# Varying a minibinder against an HPt domain-containing protein

The target was an HPt domain-containing protein from *Tessaracoccus*.

Target sequence: MSTVPVLDARVLGRLGDDLGDPVLLCTFVDRYADLLQSRIARVEHALAAHDLEDWHDAALSLRTSSAMAGAAALAELVSELQETVEENPLADVAWLCNDKLSSAILELKVLAEETNARLRAFVEGVTERTSRGQSPWSPA

Starting minibinder sequence: SKDEIEKIEKKVEKIFRRYGLDDVAEQVEEIAEEKARFIKDPDNSKYVIIIILLELPDLPPSKDDV

Backbone model:
Amino acid sequence: MSTVPVLDARVLGRLGDDLGDPVLLCTFVDRYADLLQSRIARVEHALAAHDLEDWHDAALSLRTSSAMAGAAALAELVSELQETVEENPLADVAWLCNDKLSSAILELKVLAEETNARLRAFVEGVTERTSRGQSPWSPA
Amino acid sequence: SKDEIEKIEKKVEKIFRRYGLDDVAEQVEEIAEEKARFIKDPDNSKYVIIIILLELPDLPPSKDDV
């Protein structure tokens, strides 16, 4: 649909500015990455159980945290899934037979692995500059 | 304290609105006030901000209304 990036580092830069501390930004990113797989599992479980209330909370959690972390592709895919669910909020079997829904869940899992890899690289860069016992910049 | 809770609410609302999440930002006042007791650590306001940013979307948004 749209050509959104897997990770938009500009979003992380703005969040770091809002937090006022690169260490807090890295803490946020690490926490997001730690939660990502469980949030996707919650989405999958809620849909399989036809628990629309939990689905709404799970989708909101995943979409909101992904948007804040710069995980634009994940956030977009969650938005697409929300549209699909709105078309069939009470479907039992038709829910499971929706190929677009099944493909979206698989795509979320694949994107999550790539997203975490890019977030880890981002944190390593910031952490290396900070942990050198020096300012975040290379030249003294 | 109530002053610290208001500061956290304003910070979190500003962050959510900056990223275009106005619906979530409107819920912050109701949910953060109720959950501040669980997040309460008087010396670590910055860590409370991270907990709210990452965990507020996990909380049931409508059950805490009247």

All structures and binding effects here were computational predictions, not experimental measurements.

## Variant 1

With binder Tyr19 changed to Ala and Asp58 to Leu, the predicted interaction with the target was essentially unchanged. Neither the starting design nor the variant could be placed reliably on the target, so there were no contacts to interpret. The starting design remained the running best.

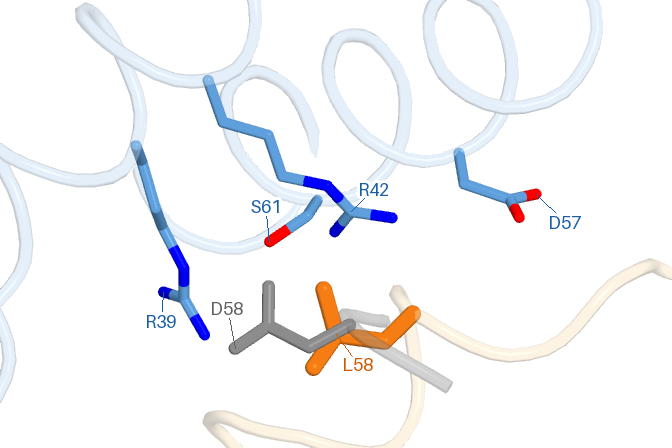
Asp58 to Leu with target Arg39, Arg42, Asp57 and Ser61; in the close-ups, old side chains are gray, new ones orange and target residues blue. Throughout, dashed lines are the polar contacts of just the one model drawn; a bond that most other predictions lack is treated as absent in the text.

## Variant 2

Compared with the running best, Arg18 to Leu, Leu21 to Ala and Leu54 to Gln computed as negative for binding. The substitutions removed a positive charge from helix 1 and leucines from a loop and helix 3. The binder's position was still uncertain, so contacts could not explain the decline. None was kept.

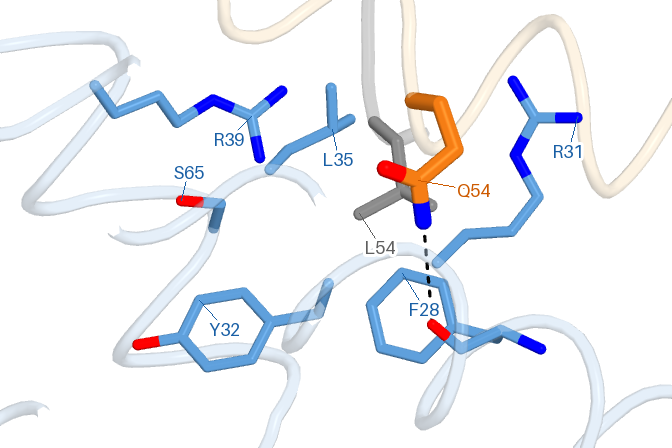
Leu54 to Gln with target Phe28, Arg31, Tyr32, Leu35, Arg39 and Ser65.

## Variant 3

Predicted affinity after Tyr19 to Phe and Asp64 to Leu improved. The binder now took up a well-defined position, with Phe19 on helix 1 resting against target Val11, Ala67 and Met68. Phenylalanine is tyrosine without the hydroxyl, which may suit this nonpolar patch because burying an unpaired polar group is costly. Binder Leu64, in a loop, made no lasting contact, although an indirect contribution was possible. Both substitutions entered the running best.

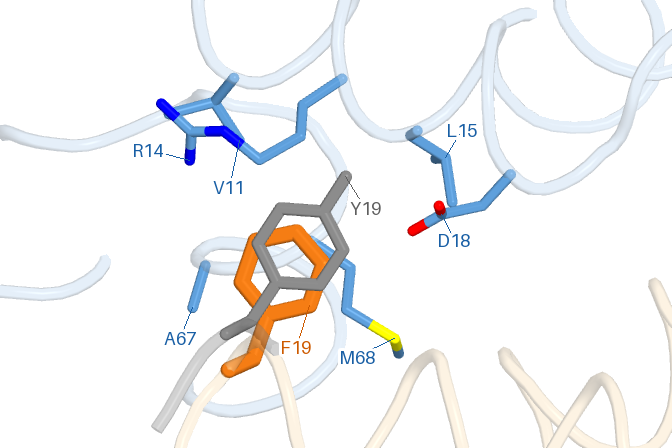
Tyr19 to Phe with target Val11, Arg14, Leu15, Asp18, Ala67 and Met68.

## Variant 4

Phe16 to Ala and Pro60 to Lys were evaluated together and greatly helped predicted binding. On helix 1, Phe16 had touched target Met68, whereas the small Ala16 did not. The loop residue Pro60 had made no stable contact, but Lys60 formed a salt bridge with target Asp57.

The interface also shifted. Binder Lys14 came against target Asp18, and binder Ile50 against target Leu19 and Leu24. Meanwhile, binder Lys46, Leu54 and Glu55 lost contacts with target Leu24, Tyr32 and Arg31, respectively. Removing a bulky ring may have let the helices settle better, or the new charge pair may have mattered more. Both substitutions were carried forward.

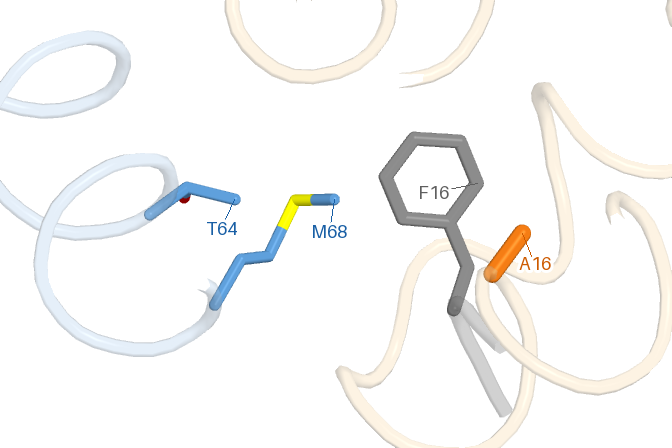
Phe16 to Ala with target Thr64 and Met68.

## Variant 5

In the variant with Tyr47 to Phe and Pro61 to Val, the modelled interaction was preserved. Tyr47 on helix 3 lay against target Leu24 and Thr27, and Phe47 kept both while also reaching Val23. The hydroxyl therefore seemed dispensable, though the added contact brought no evident gain. Binder loop position 61 did not engage the target with either side chain. The running best stayed as it was.

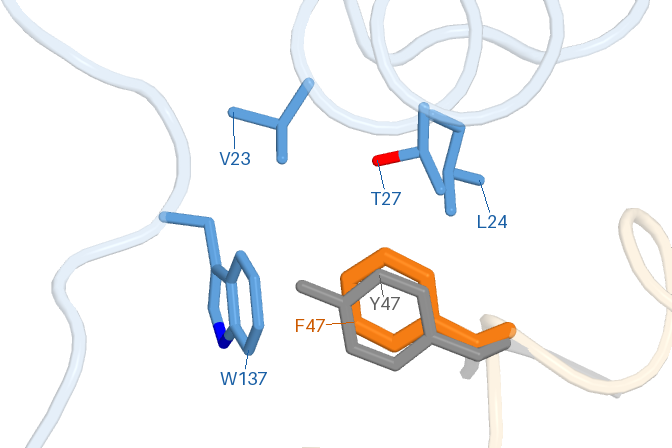
Tyr47 to Phe with target Val23, Leu24, Thr27 and Trp137.

## Variant 6

Against the running best, the computed effect of Phe19 to Leu and Lys60 to Leu was negative for binding. Binder Leu19 still met target Ala67 and Met68 but no longer reached Val11. Binder Leu60 gave up the salt bridge with target Asp57 and only grazed target Leu60 and Thr64.

Elsewhere, binder Lys11 gained a hydrogen bond to the backbone of target Asp18, and binder Pro61 met target Asp57 and Leu60, while binder Leu21 and Tyr47 lost target Thr64 and Thr27, respectively. Poorer coverage of the nonpolar patch or the missing charge pair could each have accounted for the decline. The variant was dropped.

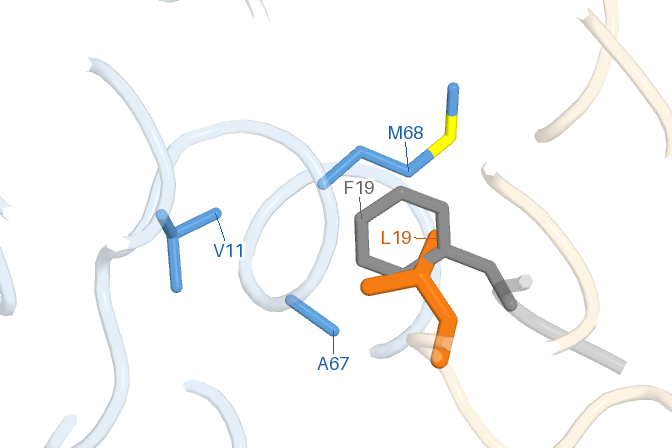
Phe19 to Leu with target Val11, Ala67 and Met68.

## Variant 7

After Lys46 to Gln, Leu53 to Ala and Pro57 to Tyr, all on helix 3, predicted affinity was sharply reduced. The binder no longer had a reliable placement. Lys46 had only brushed target Leu24, but Leu53 had packed against target Phe28 and Met68. Pro57 had sat against target Ser61, Thr64, Ser65 and Met68, with a backbone hydrogen bond to Ser61. Alanine probably left a cavity, while tyrosine may have been too large for the proline's snug site. Nothing was carried forward.

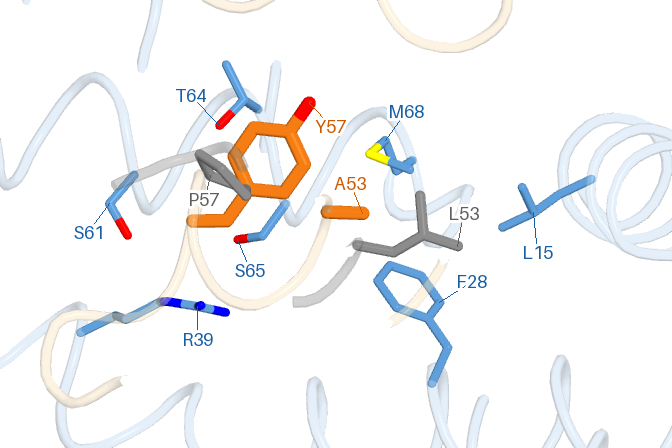
Pro57 to Tyr and Leu53 to Ala with target Leu15, Phe28, Arg39, Ser61, Thr64, Ser65 and Met68.

## Variant 8

Phe19 to Leu, Ile49 to Arg and Lys60 to Arg, evaluated as a set, badly hurt predicted binding. No dependable bound arrangement remained. Ile49 on helix 3 had contacted target Leu19, a nonpolar partner poorly suited to a charged arginine. Leucine at binder position 19 had been compatible with a defined complex in variant 6, and Arg60 preserved the charge that paired with target Asp57. That made Arg49 the likeliest cause, though it was not tested alone. The set was discarded.

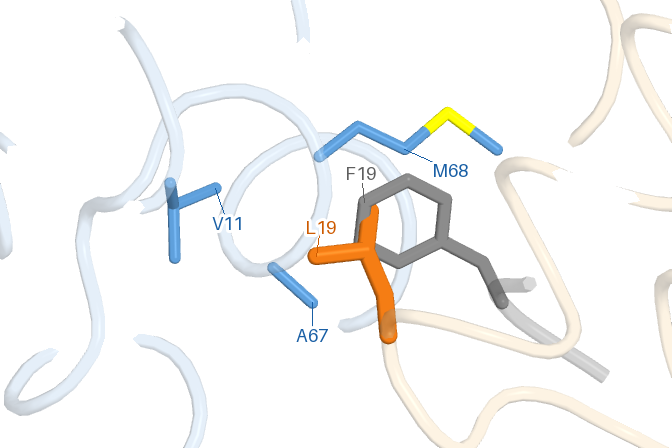
Phe19 to Leu with target Val11, Ala67 and Met68.

## Variant 9

In the variant with Arg18 to Glu and Leu21 to His, the predicted interaction was greatly weakened. The binder's position became uncertain. Arg18 on helix 1 had formed a salt bridge with target Asp18, despite lying near the like-charged target Arg14. Glutamate might have suited that arginine but would be expected to repel the aspartate. Histidine also put a more polar ring where the loop's Leu21 had leaned on target Thr64. Neither substitution was kept.

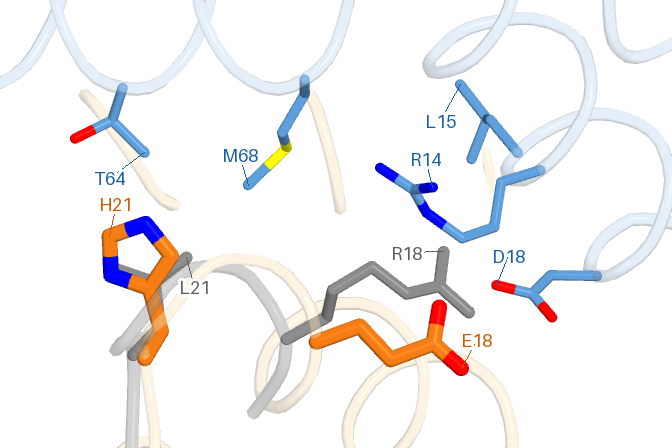
Arg18 to Glu and Leu21 to His with target Arg14, Leu15, Asp18, Thr64 and Met68.

## Variant 10

Relative to the running best, Arg18 to Glu with Ile50 to Arg computed as strongly negative for binding. Again the model could not settle on a complex. Besides reversing the charge facing target Asp18, the variant replaced a helix 3 isoleucine nestled among target Leu19, Leu24, Thr27 and Phe28. This largely hydrophobic cluster offered little to compensate a buried charge, so either substitution could have been disruptive. Both were dropped.

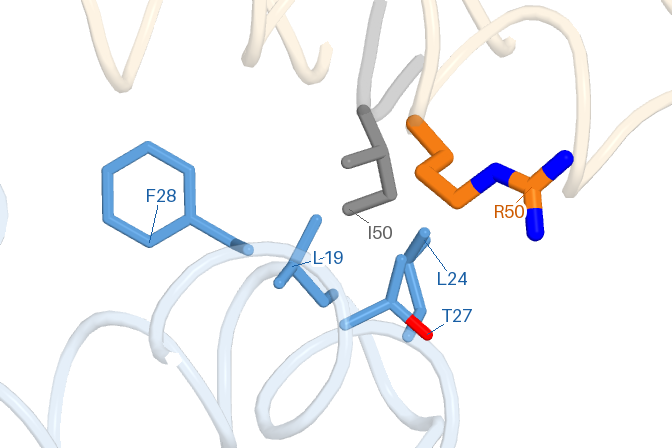
Ile50 to Arg with target Leu19, Leu24, Thr27 and Phe28.

## Variant 11

Expected affinity after Arg18 to Tyr and Asp58 to Leu fell steeply. The variant had no trustworthy placement. Tyrosine could not replace the salt bridge from binder Arg18 to target Asp18. On helix 3, leucine could reproduce neither Asp58's salt bridge with target Arg39 nor its hydrogen bond to target Ser61. Losing polar links on both helices was a plausible explanation, and the running best was retained.

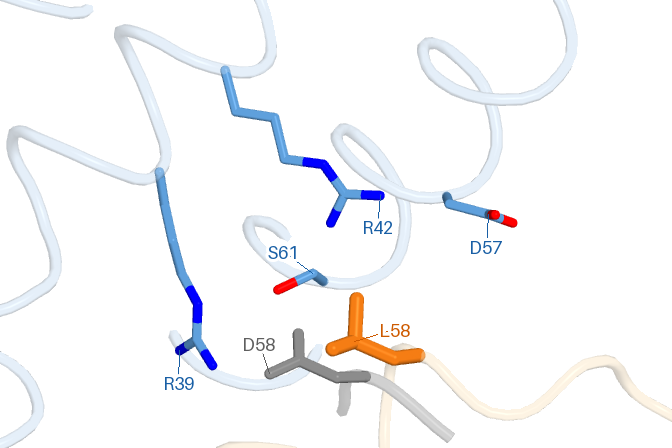
Asp58 to Leu with target Arg39, Arg42, Asp57 and Ser61.

## Variant 12

Evaluated together, Leu54 to Glu and Asp58 to Asn neither helped nor hurt predicted binding appreciably. Leu54 had packed against target Phe28, Arg31 and Leu35, with a backbone hydrogen bond to Arg39. Glu54 kept only Arg31 as a partner, but formed a salt bridge with it. Asn58 retained the hydrogen bond to target Ser61 and lost the salt bridge with Arg39, while binder Pro57 lost its backbone bond to Ser61.

The new charge pair may have offset these losses. Unlike the arginines tried at positions 49 and 50, this charged residue had an opposite charge to pair with. The running best did not change.

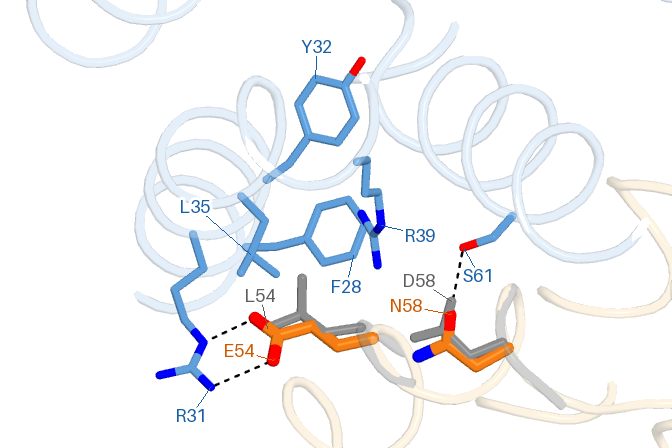
Leu54 to Glu and Asp58 to Asn with target Phe28, Arg31, Tyr32, Leu35, Arg39 and Ser61.

## Variant 13

With Lys11 to Glu, Ile50 to Val and Asp58 to Asn, the modelled interaction was much weakened. Lys11 on helix 1 had lightly touched target Asp18 and Leu19, and Glu11 only skimmed Asp18. Val50 kept target Leu19, Leu24 and Phe28 but lost Thr27, and Asn58 again held Ser61 without the Arg39 salt bridge.

Binder Lys14 lost its packing and salt bridge with target Asp18, and binder Ile49 lost target Leu19. New packing of binder Lys46 and Lys60 against target Leu24 and Asp57, respectively, did not compensate. A negative charge near Asp18 may have unsettled helix 1, although the other substitutions could have contributed. The variant was set aside.

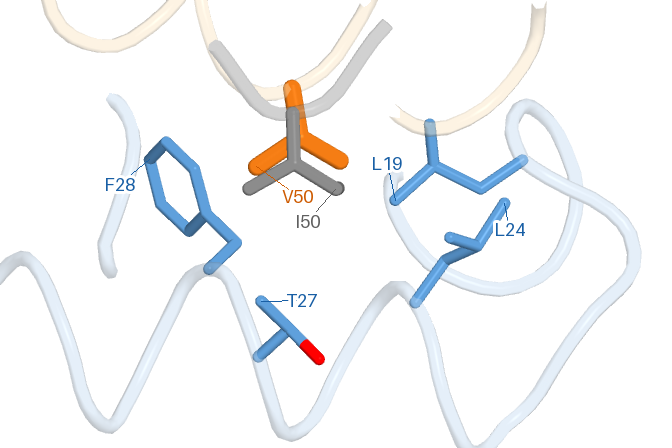
Ile50 to Val with target Leu19, Leu24, Thr27 and Phe28.

## Variant 14

Compared with the running best, Ile50 to Val, Leu56 to Met and Pro61 to Val computed as positive for binding. This time Val50 held target Leu24, Thr27 and Phe28 while releasing Leu19. On helix 3, Leu56 had scarcely reached target Met68, whereas the longer, flexible Met56 packed against it. Val61 made no persistent contact, but neighboring Lys60 gained packing against target Asp57.

Better reach at position 56 was a reasonable, unproven explanation. The result also suggested that valine at 50 had not by itself caused the previous variant's decline. All three substitutions joined the running best.

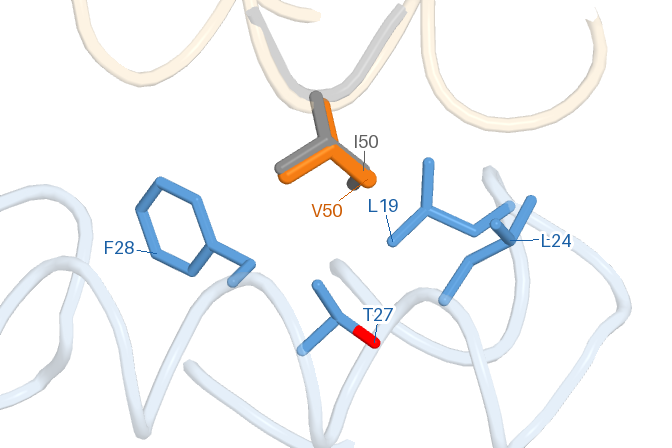
Ile50 to Val with target Leu19, Leu24, Thr27 and Phe28.

## Variant 15

Predicted affinity after Ala32 to Val, Ala36 to Met, Ile51 to Glu and Ser62 to Arg improved. Positions 32 and 36 lay on helix 2, 51 on helix 3 and 62 in a loop, and none engaged the target consistently before or after. Binder Pro57 even lost its backbone hydrogen bond to target Ser61, and binder Lys60 its packing against target Asp57. The contacts did not explain the gain, which may have arisen within the binder's own fold. All four were carried forward.

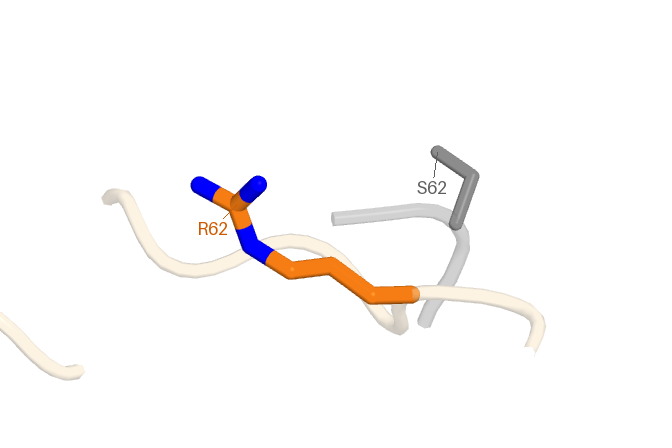
Ser62 to Arg, with no target residue near enough to be drawn.

## Variant 16

The pairing of Ile39 to Ala and Tyr47 to Phe left predicted binding about where it was. Binder loop position 39 had no regular target partner with either residue. Phe47 again added target Val23 to Leu24 and Thr27. Binder Lys46 gained a salt bridge with target Asp21, while binder Met56 lost target Met68, changes that may have roughly cancelled. The substitutions were not adopted.

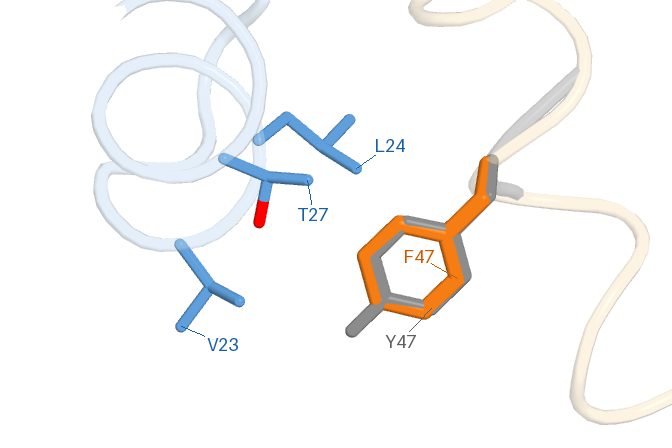
Tyr47 to Phe with target Val23, Leu24 and Thr27.

## Variant 17

In the variant with Arg18 to Lys, Ile49 to Ala, Leu53 to Gly and Leu54 to Ser, the predicted interaction was severely weakened. The binder could no longer be positioned with confidence. Lysine preserved the charge facing target Asp18, but the other substitutions stripped hydrophobic bulk from helix 3. Ile49 had covered target Leu19, Leu53 had covered Phe28 and Met68, and Leu54 had covered Phe28, Arg31, Tyr32 and Leu35. Losing that surface probably undermined the interface, and glycine may also have destabilized the helix. None was kept.

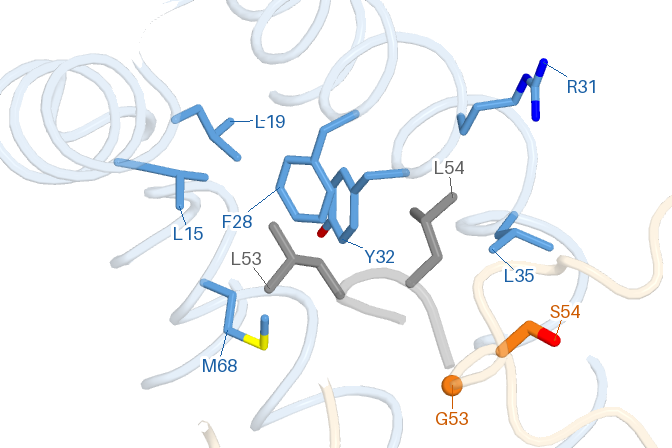
Leu54 to Ser and Leu53 to Gly, overlaid on the earlier design's pose, with target Leu15, Leu19, Phe28, Arg31, Tyr32, Leu35 and Met68.

## Variant 18

Against the running best, the computed outcome of Ile31 to Ala and Tyr47 to Phe was negative for binding. Phe47 once more touched target Val23, Leu24 and Thr27, and position 31 on helix 2 had no lasting target contact either way. The contacts thus offered no explanation. Since Phe47 had appeared in two neutral variants, suspicion fell on Ala31, which may have loosened the binder's internal packing. The variant was dropped.

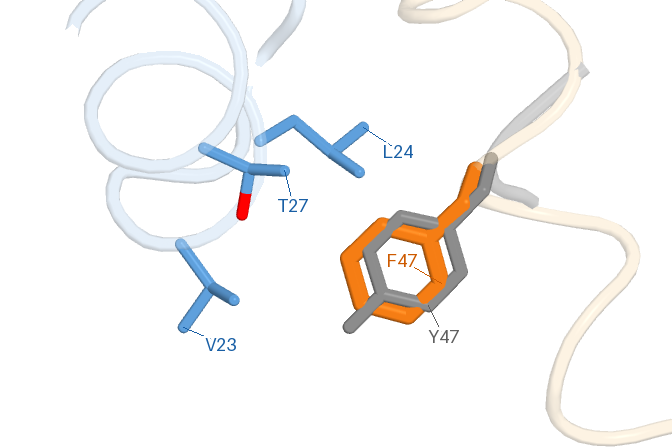
Tyr47 to Phe with target Val23, Leu24 and Thr27.

## The best design and what the target wants

The best design overall was variant 15, which included the substitutions from variants 3, 4 and 14. Its predicted binding was far better than that of the start, and its interface was confidently modelled.

Final sequence: SKDEIEKIEKKVEKIARRFGLDDVAEQVEEIVEEKMRFIKDPDNSKYVIVEILLEMPDLKVRKLDV

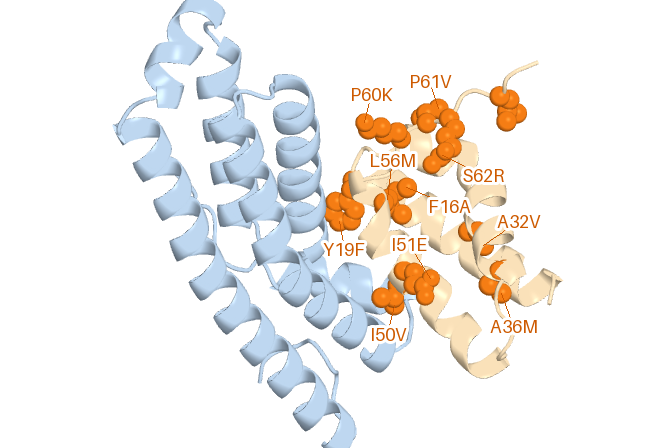
The final complex, with the target pale blue, the binder pale orange and side chains that differ from the start as orange spheres.

The predictions favored a hydrophobic face on binder helix 3. Ile49 met target Leu19, Val50 met Leu24, Thr27 and Phe28, and Leu53 bridged Phe28 and Met68. Leu54 covered target Phe28, Arg31, Tyr32 and Leu35, Met56 reached Met68, and compact Pro57 fitted against Ser61, Thr64, Ser65 and Met68. At position 47, either Tyr or Phe served beside target Leu24 and Thr27.

On helix 1, they favored Phe19 against target Val11, Ala67 and Met68, and Ile15 against target Leu15 and Asp18, with a small residue at 16 and the loop's Leu21 against target Thr64. Positive charge suited the region around target Asp18, which paired with binder Lys14 and Arg18, while binder Lys11 bonded to the backbone of target Leu19. Binder Asp58 paired with target Arg39 and Ser61, although Asn was tolerated there alongside Glu54.

The predictions disfavored acidic residues near target Asp18, arginine at binder positions 49 or 50, very small side chains at 53 and a bulky ring at 57. Because every variant combined substitutions, these preferences were inferences from groups of changes.